# Mutating a nanobody against a Chloroflexota cupin

The target is a cupin domain-containing protein from a Chloroflexota bacterium.

Target sequence: MNEGPRRSSWNDLKTESLLGGTVKRRYVYGKNAMVAQIWLTKGAEVAEHVHEAEQITQVFTGALRLIFRTTGQTHDVRACEVIVIPPNVPHAAVALEDTYESDTFSPRRDDWINGTDAYLRTPKR

Starting nanobody: QVQLVQSGGGLVQAGGSLRLSCAASVRISSLANMGWYRQAPGKQRELVADIYPGGNTYYADSGKGRFTISRDNAKNTVYLQMNRLKPEDTAVYYCHAYWGVREEDQAWGQGTQVTVSS

This is the structural model for those sequences.
């Protein structure tokens, strides 16, 4: 792993297709942080999951419903809105529209890097 | 239909331990979020612990440090080890499985009474 600065273009990064093509992502990471670009088709469902990483989700177009079963709350995050999901807070998501959003994580998502992110690999239903 | 069959539970003295088991009727333990809720008389059902397909866990503050959730995927079974039990842990404990965002994407066990005496 390079210890100096690494410049990349989003256009050159691999876009992964997940959950039967309803979710696409690409990401870049350093030692302590990760940023991702994510596209969801209307109706896409991301099953409830939990991770150590604090997550900041900002929606650029569309709308993303975040579901927090531990508190019984939902939050609809729309274009130009942002939500902070604290570490270790379980959450699920539903795209209310075709959605383009970014997730920032700290620490980085090692399950994404290592391919052990099972909740994104097999579509439910 | 997914059935969740619970075992374990019962009466125990404060400071004691119990292990709850929950077996699924079909192979979903590797694909589903599974966990335990509890409900004391007159109170709302509350989450105790969850285990997720990747092995990550969540513990509510009430049992953190005392309760351990684990999964045996070969047996389609989830366990809740409860140590250093307190009278306030007295409740009916329900196994829960959840594999999607819709209400029909979940199943509940029949419930088992845990009673912790002083």
């Amino acid at each position: 792993m390079n210890e100096g600065p690494r410049r990349s273009s989003w256009n050159d990064l691999k876009t992964e297709s997940l959950l039967g093509g309803t979710v696409k992502r690409r990401y870049v990471y350093g030692k302590n942080a990760m940023v991702a670009q994510i596209w969801l088709t209307k109706g896409a469902e991301v099953a409830e999951h939990v991770h150590e990483a604090e997550q900041i989700t900002q929606v650029f177009t569309g709308a993303l419903r975040l579901i927090f079963r531990t508190t019984g709350q939902t939050h609809d995050v729309r274009a130009c809105e942002v939500i902070v999901i604290p570490p270790n807070v379980p959450h699920a998501a539903v795209a209310l529209e075709d959605t383009y959003e970014s997730d920032t994580f700290s620490p980085r998502r090692d399950d994404w890097i290592n391919g052990t992110d099972a909740y994104l690999r097999t579509p439910k239903r | 239909q997914v059935q969740l069959v619970q075992s374990g539970g019962g009466l125990v003295q404060a400071g004691g331990s119990l292990r709850l088991s929950c077996a699924a009727s079909v192979r979903i333990s590797s694909l589903a979020n599974m966990g335990w809720y509890r409900q004391a008389p007159g109170k709302q059902r509350e989450l105790v612990a969850d285990i997720y397909p990747g092995g990550n866990t969540y513990y509510a503050d009430s049992g953190k440090g005392r309760f351990t959730i684990s999964r045996d995927n070969a047996k389609n079974t989830v366990y809740l080890q409860m140590n250093r039990l307190k009278p306030e842990d007295t409740a009916v404990y329900y196994c829960h499985a959840y594999w999607g965002v819709r209400e029909e994407d979940q199943a509940w066990g029949q419930g088992t009474q845990v009673t912790v005496s002083s």

Residues are numbered sequentially along each chain, without an antibody numbering scheme. Every structure here is predicted, and every outcome is computed from those structures rather than measured.

The starting nanobody meets the target with all three CDR loops. In CDR1, N33 hydrogen-bonds to the backbone of target E48, and the backbone of L31 bonds to target K124. In CDR2, Y52 lies against target E48, H49, V50 and P90 and hydrogen-bonds to E48, while N56 meets target V50 and Y58 rests on target T70 and P90. In CDR3, Y98 sits against target E48 and R69, and V101 covers target E45, I67 and V94. Binder R102 and D105 form salt bridges with target E45 and R125, respectively.

Each candidate adds one mutation to the best design so far and is compared with it.

## P53I

What happens when the CDR2 proline becomes isoleucine?

The candidate is predicted to bind better. P53 only grazes target A118, whereas I53 settles against both A118 and Y119 in a target helix. The added nonpolar contact probably outweighs the loss of the salt bridge between binder D105 and target R125. P53I is carried forward.

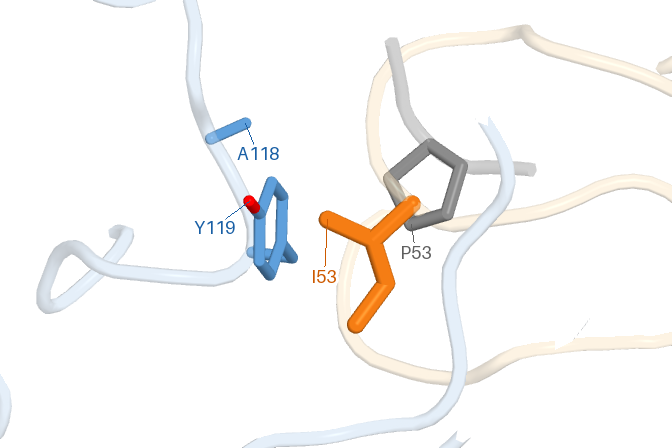
P53I beside target A118 and Y119, with the old side chain in gray, the new one in orange and target residues in blue. Only one of the repeated predictions is pictured each time, with dashes for its possible hydrogen bonds; the description keeps to bonds found in a majority of the models.

## G100L

How does leucine fare in place of the CDR3 glycine?

Computed binding goes down. G100 just brushes target E45, while L100 reaches E45, A47 and K124, and binder R102 gains a salt bridge with E45. These extra contacts do not explain the decline. The loop may need glycine's flexibility, or leucine may be poorly suited to its charged neighbors.

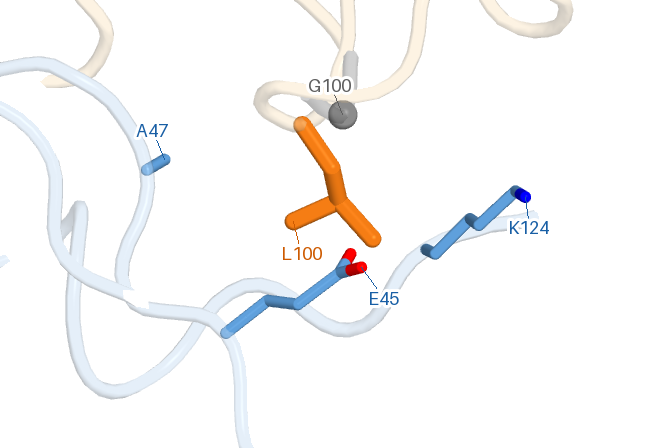
G100L with target E45, A47 and K124.

## V101G

What follows from removing the side chain of CDR3 V101?

The candidate comes out far behind in the prediction. Valine covers target E45, I67 and V94, all on strands, and with glycine the nanobody cannot be placed reliably. A likely cause is the loss of nonpolar contact with I67 and V94.

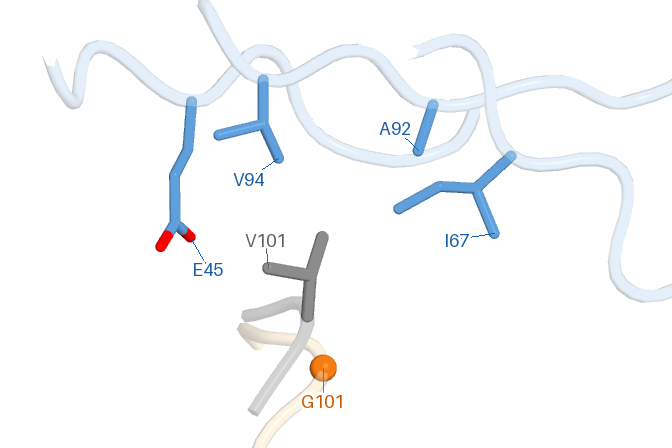
V101G laid onto the earlier design's pose, with target E45, I67, A92 and V94.

## Y52S

How does serine compare with tyrosine at CDR2 position 52?

It is predicted to bind far more weakly. The tyrosine spans target loop residues E48, H49, V50 and P90, and the serine variant has no dependable modelled position. Serine offers a hydroxyl, but is presumably too short to cover that surface.

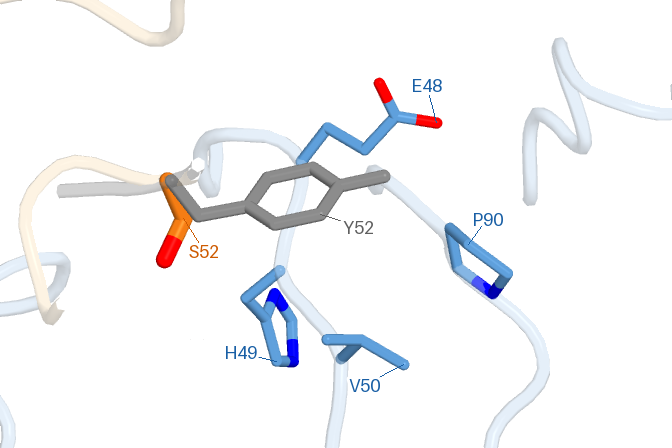
Y52S laid onto the earlier design's pose, with target E48, H49, V50 and P90.

## V101H

What does histidine do at position 101?

Computed binding falls sharply, and the arrangement of the complex becomes uncertain. Histidine is larger and more polar than valine, so it may fit badly against target I67 and V94. Together with the glycine result, this suggests a site that is selective about size and chemistry.

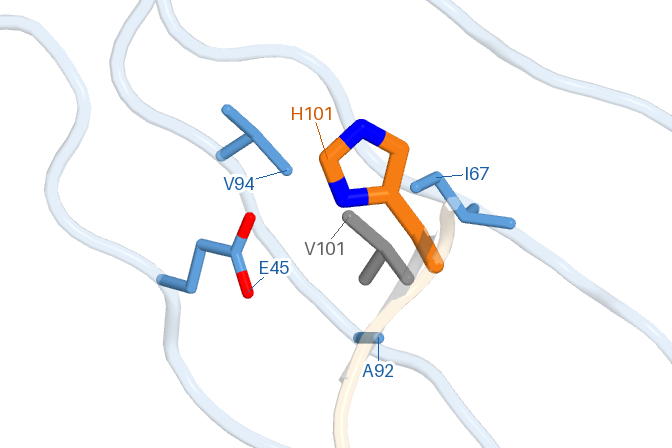
V101H with target E45, I67, A92 and V94.

## Y52F

What if Y52 keeps its ring and gives up its hydroxyl?

The candidate is predicted to bind much worse, with no trustworthy pose to replace tyrosine's fit on target E48, H49, V50 and P90. This implicates the hydroxyl. It may matter through the hydrogen bond to E48 seen in the starting design, although that bond is not a steady feature of the best design so far.

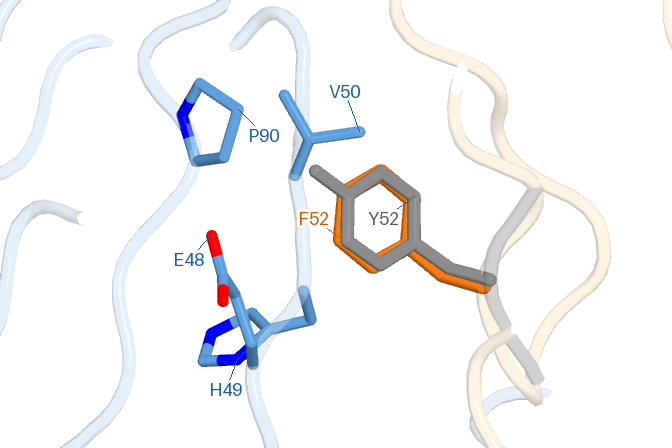
Y52F with target E48, H49, V50 and P90.

## R27V

What comes of exchanging the CDR1 arginine for valine?

Predicted binding is about the same. Neither side chain makes steady contact with the target, which probably explains why the charge can go. Binder L31 gains contact with target T122 to no clear benefit, and R27 stays.

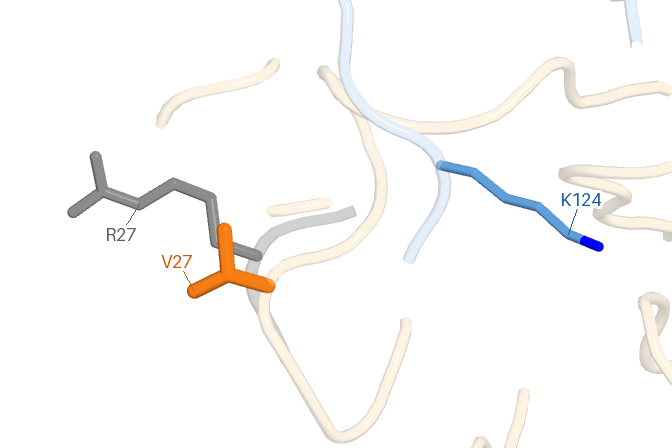
R27V with target K124.

## Y52Q

How does glutamine perform at position 52?

It lands far behind in the prediction, which cannot settle on a placement for the nanobody. Glutamine can form hydrogen bonds, but lacks the rigid ring that tyrosine lays against target H49, V50 and P90. Polarity alone appears insufficient.

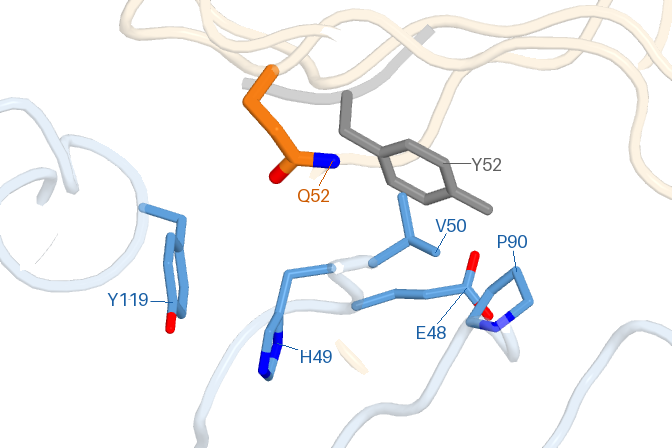
Y52Q with target E48, H49, V50, P90 and Y119.

## N56W

What happens when tryptophan replaces CDR2 N56?

Computed binding drops steeply. Asparagine rests against target V50 and hydrogen-bonds to its backbone, while the tryptophan variant yields no reliable complex. The large ring system may crowd this target loop.

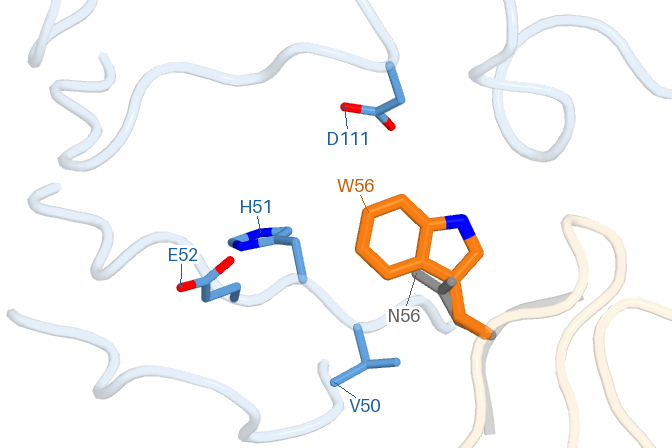
N56W with target V50, H51, E52 and D111.

## L31V

What is the effect of shortening CDR1 L31 to valine?

Computed binding hardly moves. L31 has no steady contact in the best design so far. V31 meets target T122, but binder V101 loses contact with target E45, and the two shifts may offset each other. The mutation is not kept.

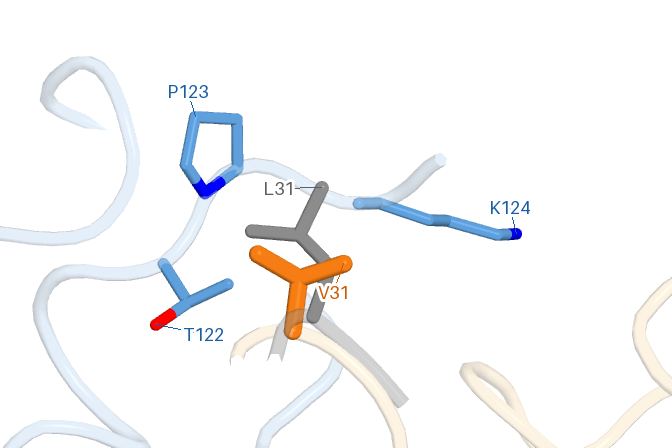
L31V with target T122, P123 and K124.

## Y98R

How does arginine fare in place of CDR3 Y98?

The candidate is predicted to bind far more tightly. Y98 lies against target E48 and R69 and, in the best design so far, hydrogen-bonds to E48. R98 keeps only the contact with R69, bringing two positive charges together, so its own contacts do not explain the gain.

The surrounding changes may. Binder N33 now rests against target E48, the backbone of binder V101 hydrogen-bonds to target R69, and binder D50 no longer sits close to the like-charged E48. Arginine plausibly lets the loops seat better and tempers the local negative charge. Y98R joins P53I in the best design so far.

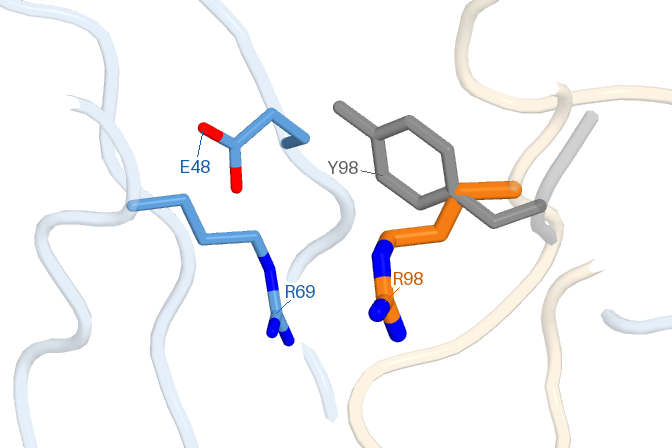
Y98R with target E48 and R69.

## N56L

What does leucine do at position 56?

The candidate is predicted to bind far worse. Leucine still contacts target V50 but cannot make asparagine's hydrogen bond to its backbone. Binder D50 again approaches target E48, and binder N33 loses its contact there. Binder Y52 gains a hydrogen bond to E48 and binder R102 a salt bridge with target E45, without making up the difference. Like tryptophan, leucine may put nonpolar bulk where it disturbs the fit.

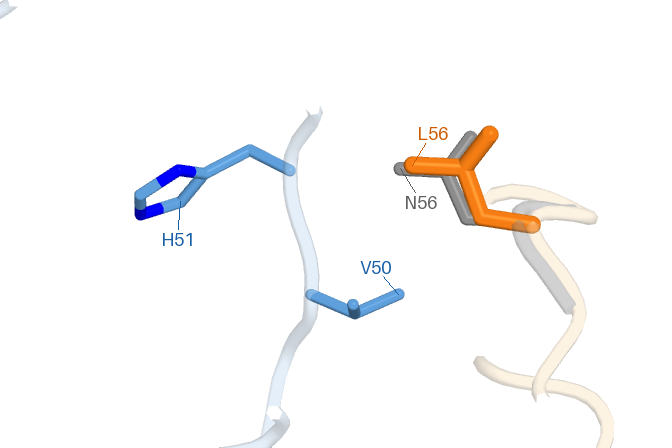
N56L with target V50 and H51.

## R98D

What if the charge at position 98 is reversed?

Computed binding goes down by a wide margin, and no convincing pose emerges. Aspartate might seem a natural partner for target R69, but it is too short to reproduce arginine's contact along a long side chain. It also adds an acid in the region of target E48 and binder D50. Either could contribute, and pairing charges with R69 alone is a poor guide.

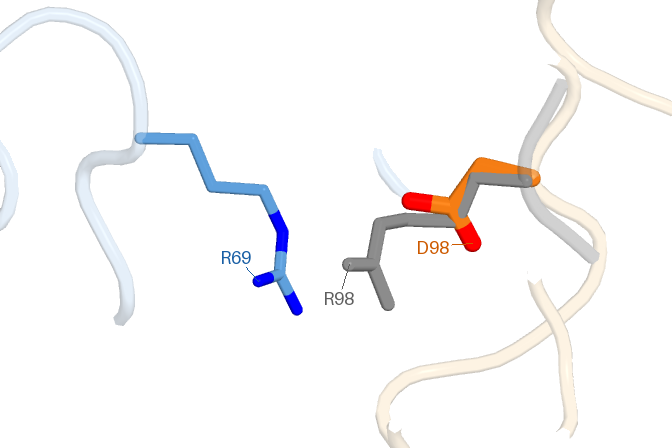
R98D laid onto the earlier design's pose, with target R69.

## Y52A

How does alanine fare at position 52?

The candidate trails far behind in the prediction, with its placement left in doubt. A methyl group cannot span target E48, H49, V50 and P90. Given the serine, phenylalanine and glutamine results, the site seems to need ring and hydroxyl together.

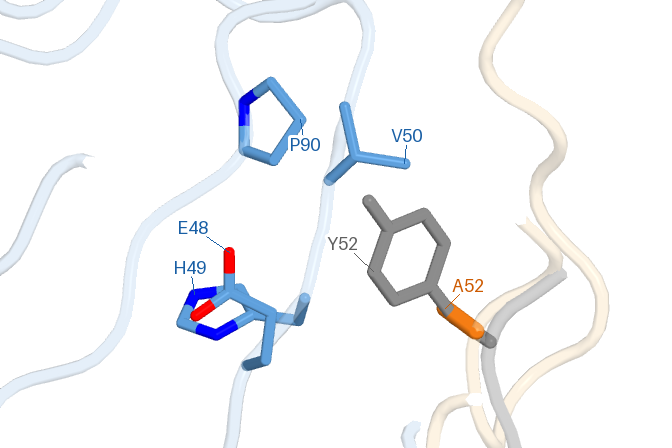
Y52A laid onto the earlier design's pose, with target E48, H49, V50 and P90.

## R102Y

What changes when CDR3 R102 becomes tyrosine?

Predicted binding stays roughly level. Despite its salt bridge in the starting design, R102 has no steady contact in the best design so far, and Y102 only skims target E45, V94 and K124. Binder S30 gains contact with target R125, apparently to little effect. R102 remains.

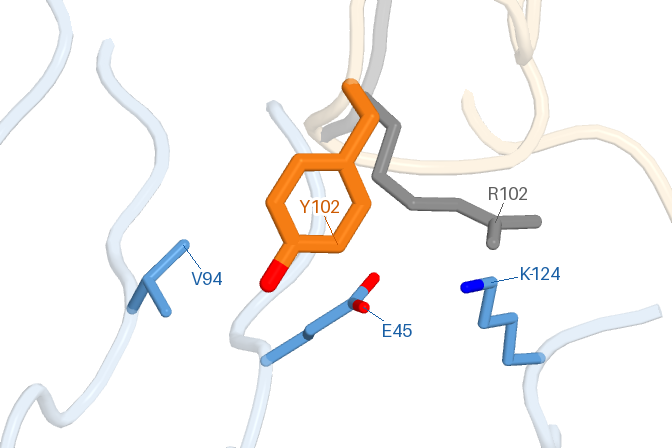
R102Y with target E45, V94 and K124.

## V101S

How does serine compare with valine at position 101?

It is predicted to bind much more weakly, and the modelled complex is unreliable. V101 now rests on target E45 and V94, with its backbone bonded to target R69. Serine has the same backbone groups, so the missing branched, nonpolar side chain is the likelier cause, in line with glycine and histidine.

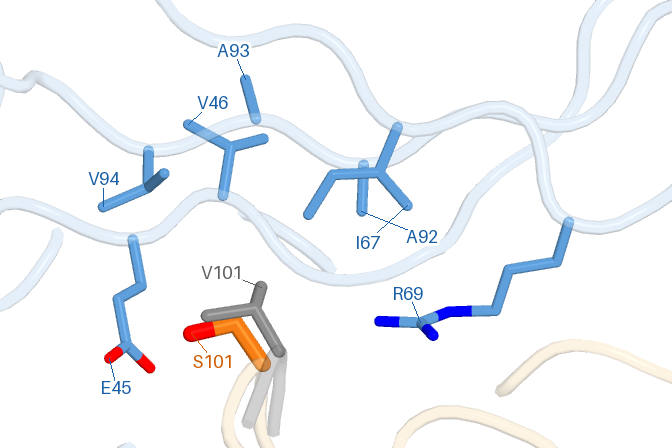
V101S laid onto the earlier design's pose, with target E45, I67, R69 and V94.

## N56G

What follows from removing the side chain of N56?

Computed binding is essentially unchanged. Glycine gives up the hydrogen bond to target V50 and makes only glancing contact with it. That bond therefore seems dispensable, and the leucine and tryptophan results are better attributed to ill-fitting nonpolar bulk. N56 is retained.

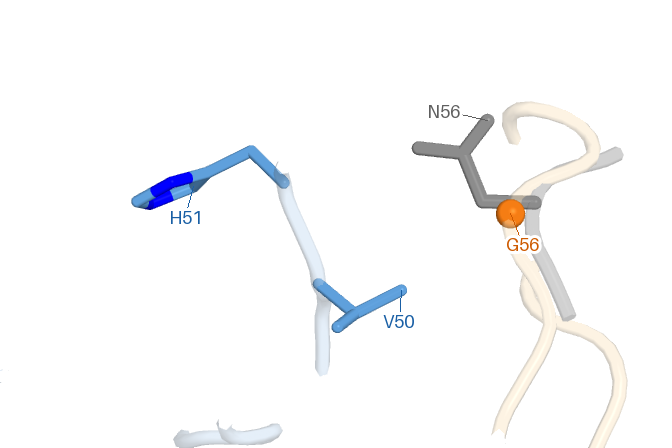
N56G with target V50 and H51.

## S29L

What does leucine do in place of CDR1 S29?

The candidate comes out behind in the prediction. S29 lightly brushes target T122, while L29 has no steady contact. Elsewhere, binder Y37 gains a hydrogen bond to target R69, and binder L47 meets target T70. Binder N33 trades its close fit against target E48 for a hydrogen bond to that residue's backbone, and binder V101 loses its backbone bond to R69. The effect is probably indirect, through a shift in how the nanobody sits.

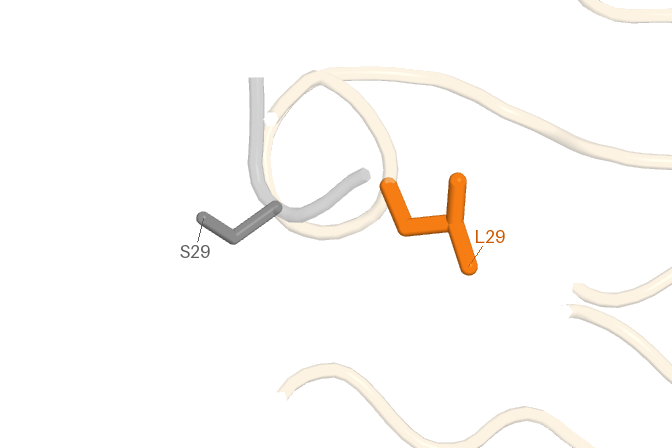
S29L with the old binder laid onto the new pose and no target residue close enough to be drawn.

## The final design: P53I and Y98R

The best design overall carries P53I and Y98R. It is predicted to bind far better than the starting nanobody, and its interface is modelled with confidence.

Final nanobody: QVQLVQSGGGLVQAGGSLRLSCAASVRISSLANMGWYRQAPGKQRELVADIYIGGNTYYADSGKGRFTISRDNAKNTVYLQMNRLKPEDTAVYYCHARWGVREEDQAWGQGTQVTVSS

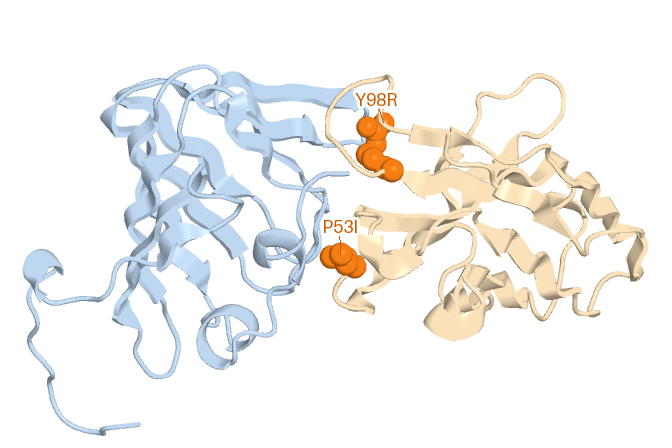
The whole final complex, with the target in pale blue, the binder in pale orange and the side chains changed by P53I and Y98R as orange spheres.

## What does this target want from a binder?

The predictions favor tyrosine at binder position 52, against target E48, H49, V50 and P90, and a compact, nonpolar valine at 101, beside target E45 and V94. Every replacement tried at either position is heavily penalized. They also favor isoleucine at 53, reaching target A118, Y119 and T122, and arginine at 98, even beside target R69. Binder N33, Y58 and W99 contribute contacts too, but their requirements are untested.

Position 56 accepts asparagine or glycine, while the mutations tried at 27, 31 and 102 make little computed difference. The predictions argue against leucine or tryptophan at 56, aspartate at 98, and leucine at 29 or 100. Overall, they favor side chains that fit the local surface and preserve the seating of the loops, since an added contact or salt bridge does not by itself improve predicted binding.